Interviewer: What is the target, and where is the site?

Designer: It is a Rieske iron-sulfur protein from Gammaproteobacteria, possibly just one domain. The site is mostly strands and loops, mixing charged and hydrophobic side chains. Every structure and binding effect here, however believable, is computed rather than measured.

Interviewer: The target sequence is MNFYPLEVISRISEGYLKCFSVAGQDMLLVHSGGQTRLIPNRCPHDGSPLKKGRLTNGCIQCPKHKITFRLDNGEPLGGEAVADISPLARYELVEEGGKVGIWINSVS

The starting minibinder is QQQFSLTKLGDTSLPSRSDMELLYSFHRAGMSKEAIIEEMKRRGVKDAKVATRIADNFLDLVKLQ

Folding the sequences together gives this model.
Amino acid sequence: MNFYPLEVISRISEGYLKCFSVAGQDMLLVHSGGQTRLIPNRCPHDGSPLKKGRLTNGCIQCPKHKITFRLDNGEPLGGEAVADISPLARYELVEEGGKVGIWINSVS
Amino acid sequence: QQQFSLTKLGDTSLPSRSDMELLYSFHRAGMSKEAIIEEMKRRGVKDAKVATRIADNFLDLVKLQ
């Protein structure tokens, strides 16, 4: 079991968005509207990169089709128009020594 | 008895490394998700939604081995 540090907590503030490569996957550390999440750099709609998306009021908007996802629960906004779109996955962040990161347990 | 000591970052409560080690010990002991959540509550995780989120995410993580 391994703690993989990503960022010093004091550097994370409103509008923070940074892409990390972890175990061969791009992940985004984001902070908006009080929500701090680690998410895949892939829109659930079509796999478009989210790293150029817009953070606003605790949501992230995919740049390609403008689908907006809530960071607190991953749900897309738009009712029936987005009913077929899977929620945005969220990785659990772990704190150690004033840093946030992820717990890597044999993931390749 | 070791307590959970979550860290707040904005409105988000995060487990510490020691909290993750506790969760892993519960999992190795064969505890169900429901039992893990109840033990987190007993050990100071006051918000049931937070306990559920952390337990769900932890169990998804360990499935990846």
């Amino acid at each position: 079991m391994n703690f993989y540090p990503l960022e010093v907590i004091s550097r994370i503030s409103e509008g923070y968005l940074k892409c990390f490569s972890v175990a061969g996957q791009d992940m985004l550390l984001v902070h908006s509207g009080g929500q701090t999440r680690l998410i895949p750099n892939r829109c659930p709609h079509d796999g478009s990169p989210l790293k150029k998306g817009r953070l606003t009021n605790g949501c992230i908007q995919c740049p390609k089709h403008k689908i907006t996802f809530r960071l607190d629960n991953g749900e897309p906004l738009g009712g029936e128009a987005v009913a077929d779109i899977s929620p945005l996955a969220r990785y659990e962040l772990v704190e150690e020594g004033g840093k946030v990161g992820i717990w890597i347990n044999s993931v390749s | 008895q070791q307590q959970f000591s979550l860290t707040k970052l904005g409105d988000t409560s995060l487990p510490s490394r020691s909290d993750m080690e506790l969760l892993y010990s519960f999992h190795r002991a064969g505890m169900s998700k429901e039992a893990i959540i109840e033990e987190m509550k007993r050990r100071g995780v006051k918000d049931a939604k937070v306990a559920t989120r952390i337990a769900d995410n932890f169990l998804d993580l360990v499935k990846l081995q």

Each round mutates the parent, the best design so far. First come N57D and L61I, in the binder's third helix. N57 hydrogen-bonds to target E92, and L61 rests on target W103. Should I worry about binding?

Designer: No, predicted binding barely moves, so the parent stays. D57 forms a salt bridge with target R90 but sits near the like-charged E92, effects that may cancel. I61 shifts to target Y91, E92 and I102.

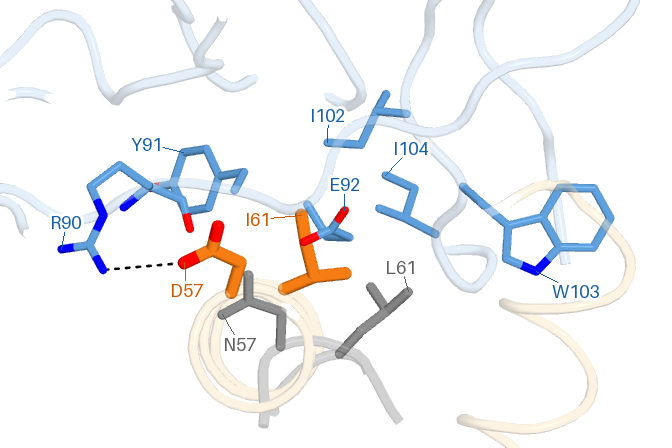
N57D and L61I, with old side chains gray, new ones orange, and target residues including R90, E92 and W103 blue. The close-ups each come from a single predicted structure, whose polar contacts are dashed; the text counts only contacts that most of the models share.

Interviewer: E21, in the first helix, lies against target W103. What is expected from E21M?

Designer: Binding likely comparable to the parent's, which we keep. Methionine touches the same tryptophan, suggesting that this contact needs no charge.

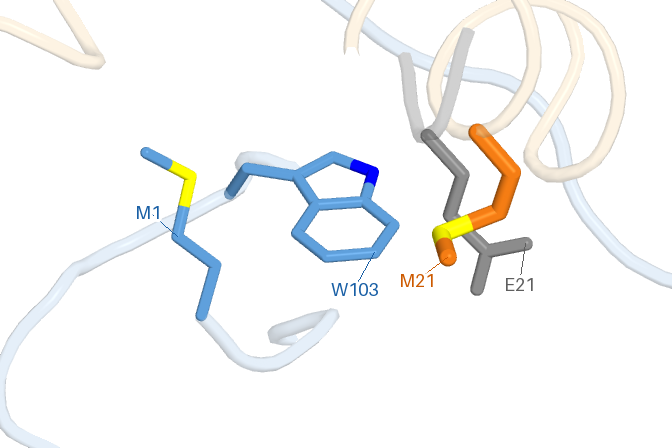
E21M beside target M1 and W103.

Interviewer: In that helix, S18 has no steady contact and Y24 grazes target N105. Would S18K with Y24L compromise the hold?

Designer: Unlikely; the predicted hold tightens, and both carry forward. K18 still has no steady partner, but L24 and binder F58 now meet target W103. Better covering of that ring may help, though neither mutation is isolated.

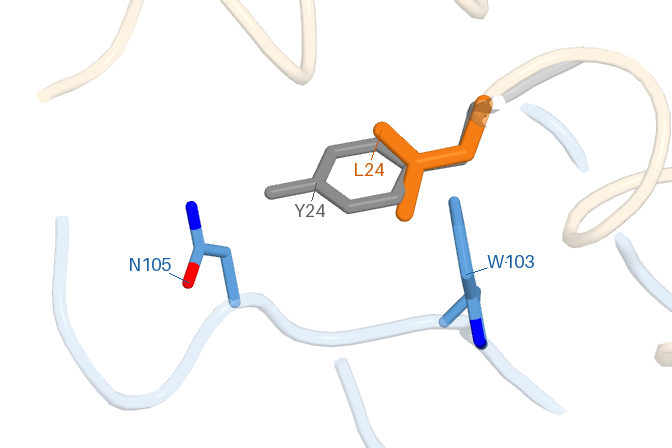
Y24L near target W103 and N105.

Interviewer: Next are D11G and L24Y. Loop residue D11 makes a backbone hydrogen bond with target G34, and L24 touches W103. Could this wreck binding?

Designer: No, predicted binding improves, and this becomes the parent. G11 only brushes G34, while the restored Y24 contacts target M1 and W103 and hydrogen-bonds to the W103 backbone. Glycine's flexibility may let the binder settle differently, but the pair shares the credit.

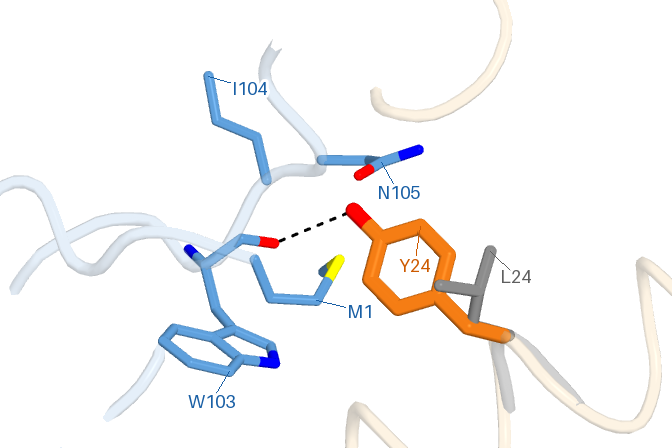
L24Y near target M1, W103 and N105, with the old binder laid onto the new pose.

Interviewer: Binder R17 forms a salt bridge with target E96, and both R17 and E21 touch W103. How do R17M and E21Q compare?

Designer: Predicted binding is far weaker, so we drop them. M17 spreads over target N2, F3, V94, E96 and W103, and Q21 moves to M1. The lost salt bridge is a plausible cause.

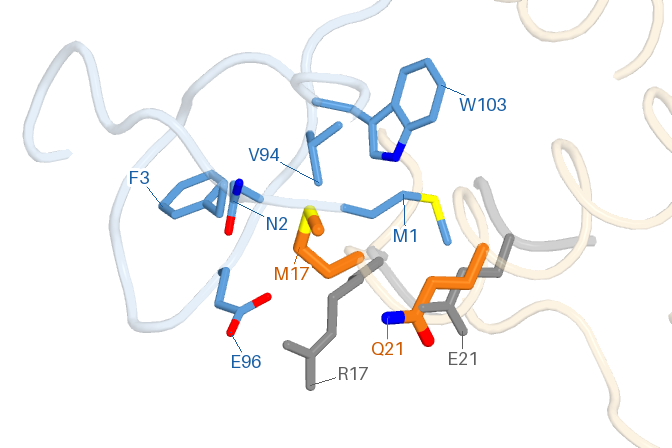
R17M and E21Q among target M1, F3, E96 and W103.

Interviewer: Binder N57 now hydrogen-bonds to target R90 and E92, and F58 skims E92. Would N57R with F58Y loosen the grip?

Designer: Probably not; the modelled grip is similar, and the parent stays. R57 pairs with E92 but approaches the positive R90. Y58 hydrogen-bonds to the target's L93 backbone. Repulsion may offset the gains.

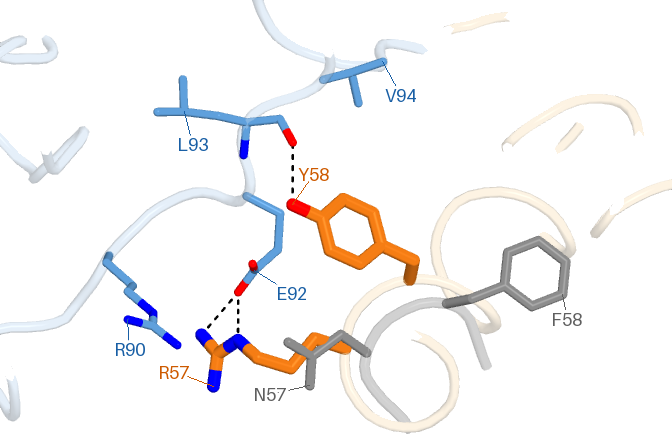
N57R and F58Y near target R90, E92 and L93, with the old binder laid onto the new pose.

Interviewer: R17L alone replaces the arginine that meets target E96 and W103. Is that cause for concern?

Designer: Yes, predicted binding falls sharply, and we discard it. Leucine touches target M1, F3, E96 and W103, and its backbone hydrogen-bonds to E96. Those contacts apparently cannot replace the charge pair.

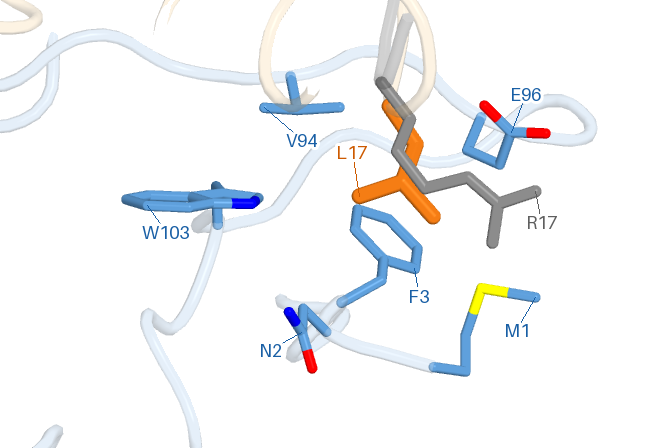
R17L among target M1, F3, E96 and W103.

Interviewer: L9, on the binder's first strand, nestles against target I9 and T36. What is the forecast for L9F?

Designer: Much weaker binding, so leucine stays. Phenylalanine keeps both contacts and adds target I12, so the contacts don't explain it. The rigid ring may simply fit poorly.

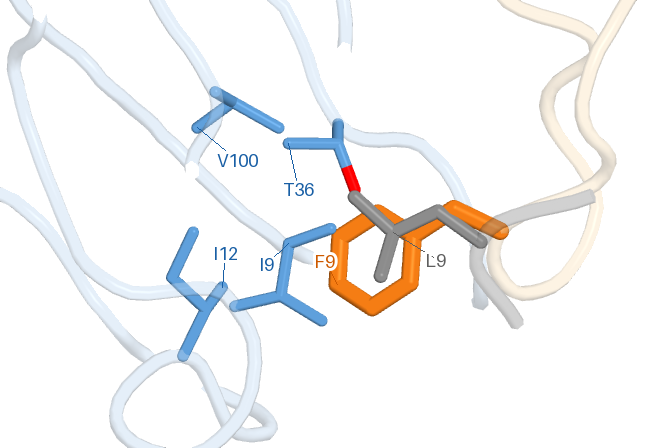
L9F beside target I9, I12 and T36.

Interviewer: Binder M20 lies on target V94 and W103, while Y24 engages M1 and W103. Would M20L with Y24R undermine the hold?

Designer: Yes, severely in the prediction, and both are dropped. No reliable pose emerges, so new contacts can't be described. Disturbing two of the tryptophan's partners together may be too much.

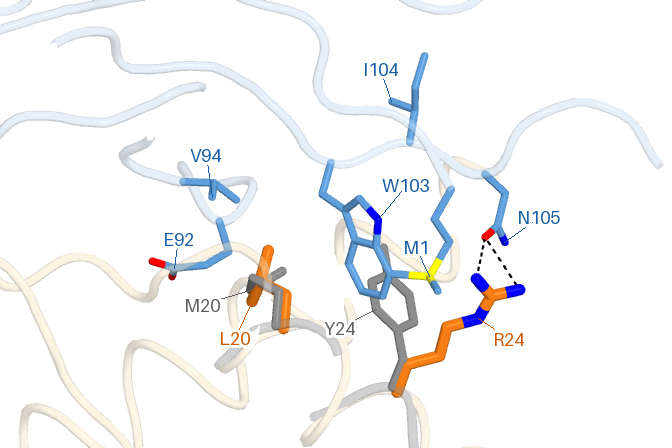
M20L and Y24R near target M1, V94 and W103.

Interviewer: Now T7K with Y24M. Strand residue T7 touches target E95, and Y24 hydrogen-bonds to the W103 backbone. Should I be uneasy?

Designer: Yes, binding is predicted to be much worse, so the parent stands. K7 touches E95 without a salt bridge. M24 still meets target M1 and W103 but loses the hydrogen bond. That may matter, although L24 did well without it, and lysine could be responsible.

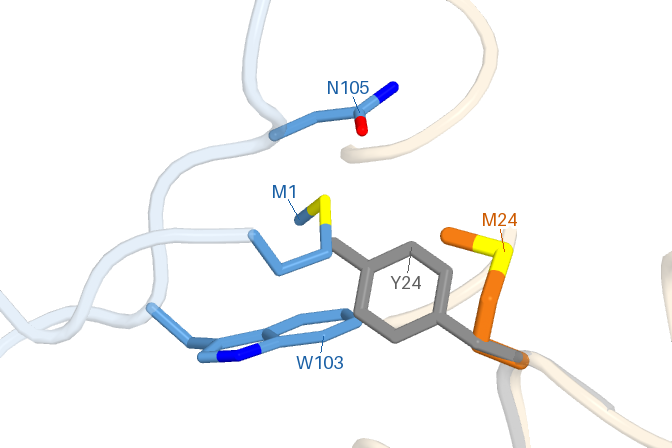
Y24M near target M1 and W103, with the old binder laid onto the new pose.

Interviewer: D60, in the third helix, sits against target A89 and Y91. What is the outlook for D60N?

Designer: Binding likely improves, making this the new parent. N60 keeps Y91 and hydrogen-bonds to the target's R90 backbone, while binder N57 loses side-chain hydrogen bonds. An amide can donate to a backbone carbonyl where aspartate cannot, which probably helps.

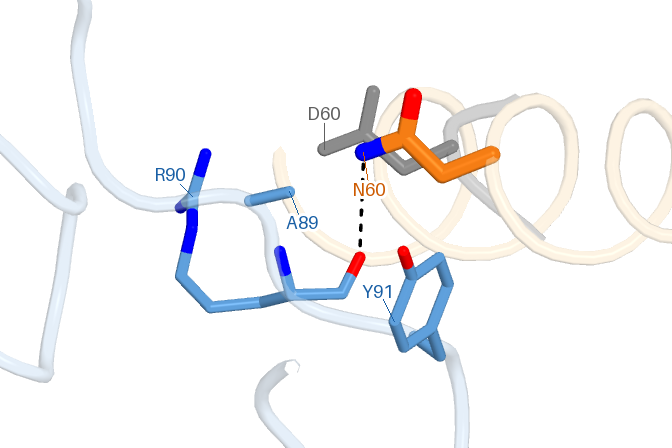
D60N beside target A89, R90 and Y91.

Interviewer: Would R17H, changing the partner of target E96 and W103, weaken the hold?

Designer: Yes, the predicted hold weakens, so arginine remains. Histidine keeps only W103. It is shorter and mostly neutral, and like methionine and leucine it forms no salt bridge, the likely common cause.

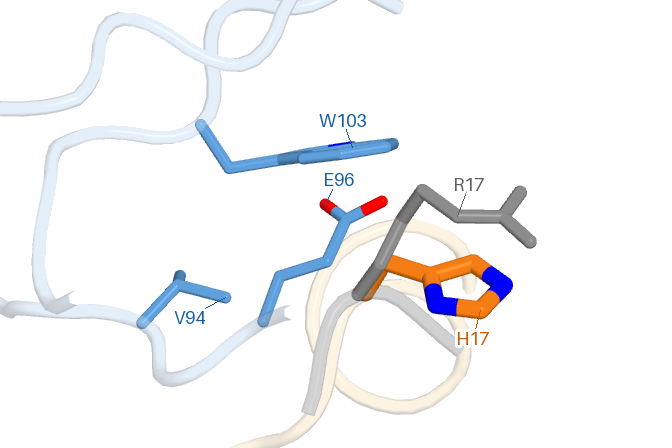
R17H near target E96 and W103.

Interviewer: Loop residue P15 rests on target E92 and L93 and makes a backbone hydrogen bond with E95. L61 now touches target I104. Are P15N and L61M risky?

Designer: Yes, predicted binding drops steeply, and neither is kept. N15 hydrogen-bonds to E92 but leaves L93, and M61 moves to target Y91 and I102. Binder R53 also loses its salt bridge with E92. Proline's rigidity may matter, but either mutation could be responsible.

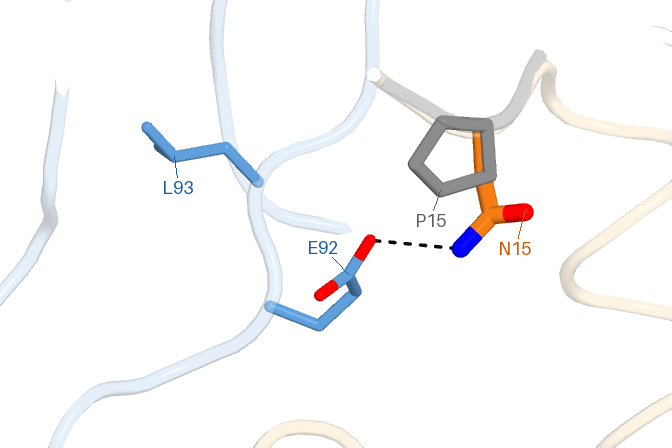
P15N beside target E92 and L93.

Interviewer: Binder G10 barely reaches target G34, and P15 sits on E92 and L93. How should G10D with P15F fare?

Designer: Far worse in predicted binding, so the parent stays. D10 contacts target H31 and G34. F15 keeps the backbone bond to E95 but leaves E92 and L93. Either change might distort its loop.

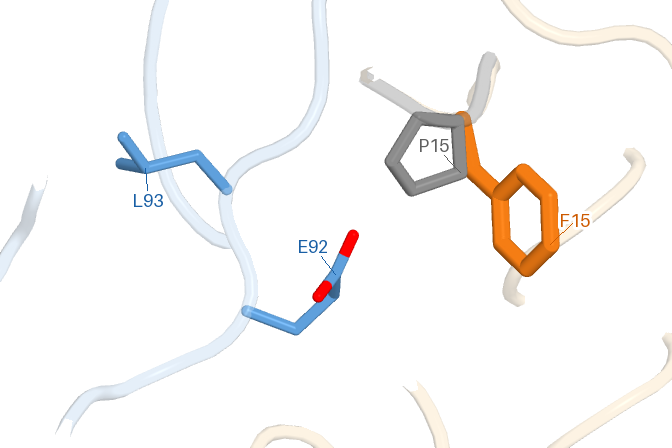
P15F beside target E92 and L93.

Interviewer: Would L9Q, replacing the leucine against target I9 and T36, compromise the grip?

Designer: Unlikely; the computed grip is about the same, and we keep the parent. Glutamine retains only I9. Given the phenylalanine result, this spot may tolerate polarity better than bulk.

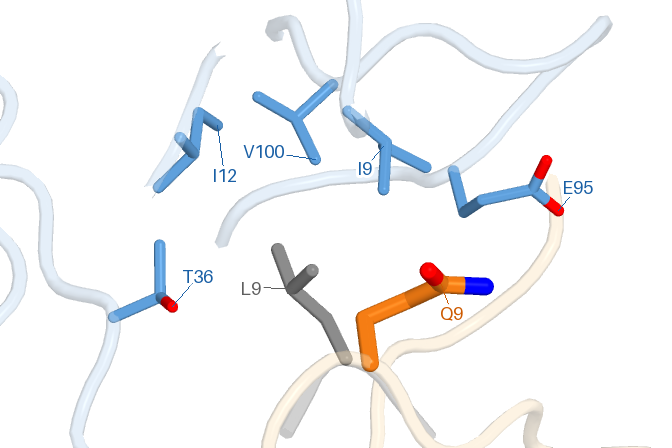
L9Q near target I9 and T36.

Interviewer: L64, late in the third helix, meets target M27 and Y91. Might L64Y damage binding?

Designer: Yes, heavily, by prediction, so it is dropped. Tyrosine finds no steady contact, perhaps because it is too large for leucine's niche.

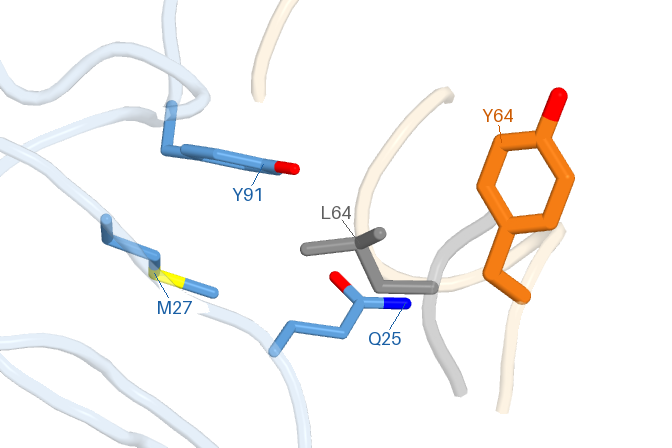
L64Y near target Q25, M27 and Y91.

Interviewer: T12, on the binder's second strand, hydrogen-bonds to target R37 and the backbones of G34 and T36. E21 touches W103. What do you expect from T12M with E21Y?

Designer: Weaker binding, so the parent holds. M12 merely touches T36, and Y21 hardly reaches W103. Losing threonine's hydroxyl is a plausible cause, though tyrosine may contribute.

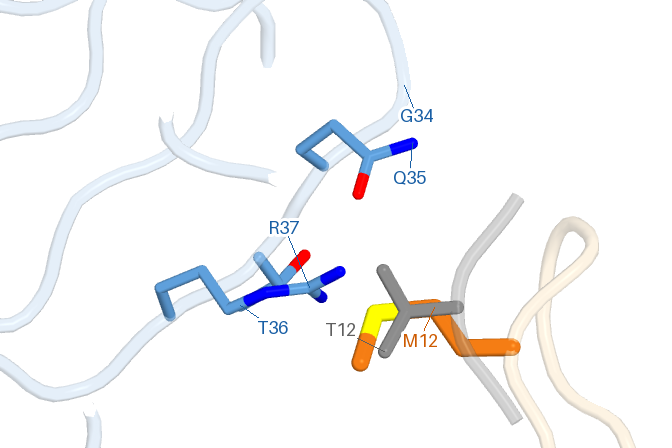
T12M beside target G34, T36 and R37.

Interviewer: Binder N60 bonds to the target's R90 backbone and touches Y91, while L61 meets I104. Would N60H with L61E loosen the hold?

Designer: Yes, greatly in the model, and both are discarded. H60 has no steady contact, and E61 only grazes target Y91 and N105. Losing a hydrogen bond and charging a hydrophobic contact could each hurt.

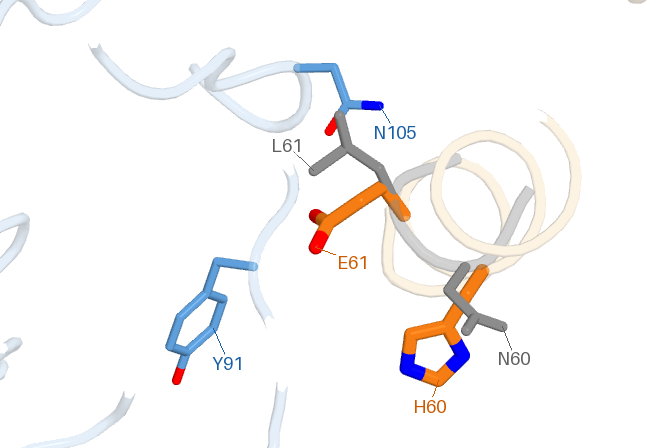
N60H and L61E near target Y91 and N105, with the old binder laid onto the new pose.

Interviewer: Loop residue S16 skims target V94 and E95, and N60 has its bond to R90. Should S16K with N60V worry me?

Designer: Yes, predicted binding is much weaker, so neither is kept. K16 stays just as peripheral. V60 touches target Y91, but its side chain cannot hydrogen-bond, which may explain the loss, though it isn't isolated.

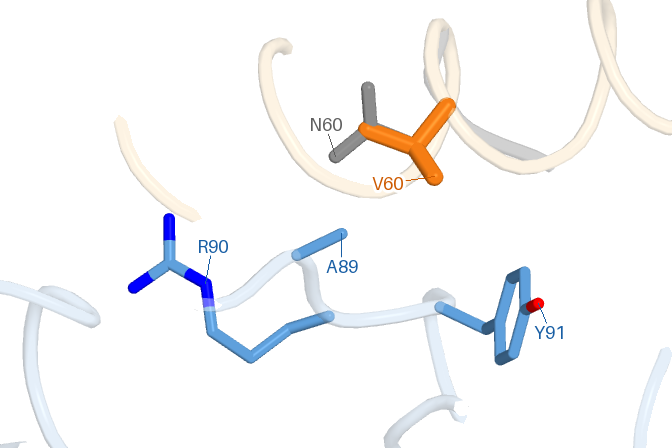
N60V beside target A89, R90 and Y91.

Interviewer: Which design is best overall?

Designer: The one from the D60N round, carrying D11G, S18K and D60N relative to the start. Its predicted binding is far better than the start's, with a confidently modelled interface. Its sequence is QQQFSLTKLGGTSLPSRKDMELLYSFHRAGMSKEAIIEEMKRRGVKDAKVATRIADNFLNLVKLQ

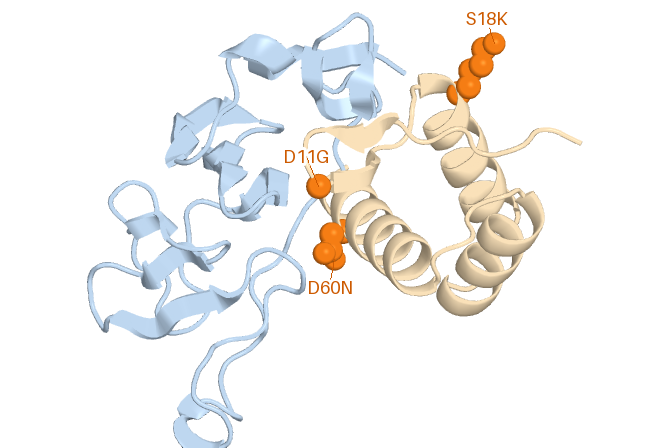
The final complex, with the target pale blue, the binder pale orange, and side chains differing from the start as orange spheres.

Interviewer: What does this target want from a binder?

Designer: The predictions favor a long, positive arginine at binder position 17 to pair with target E96, and an asparagine at 60 to bond with the R90 backbone. Binder M20 and Y24 cover target W103, while leucines at 61 and 64 meet target I104, M27 and Y91. They also favor keeping the binder's T12 hydroxyl by target G34 to R37, and its P15 against target E92 and L93. Evidence for 12, 15, 20, 24 and 61 comes only from paired mutations.

Binder positions 21 and 57 look more tolerant. The predictions argue against aromatic bulk at 9 or 64, and against giving up the salt bridge at 17 for extra hydrophobic contact.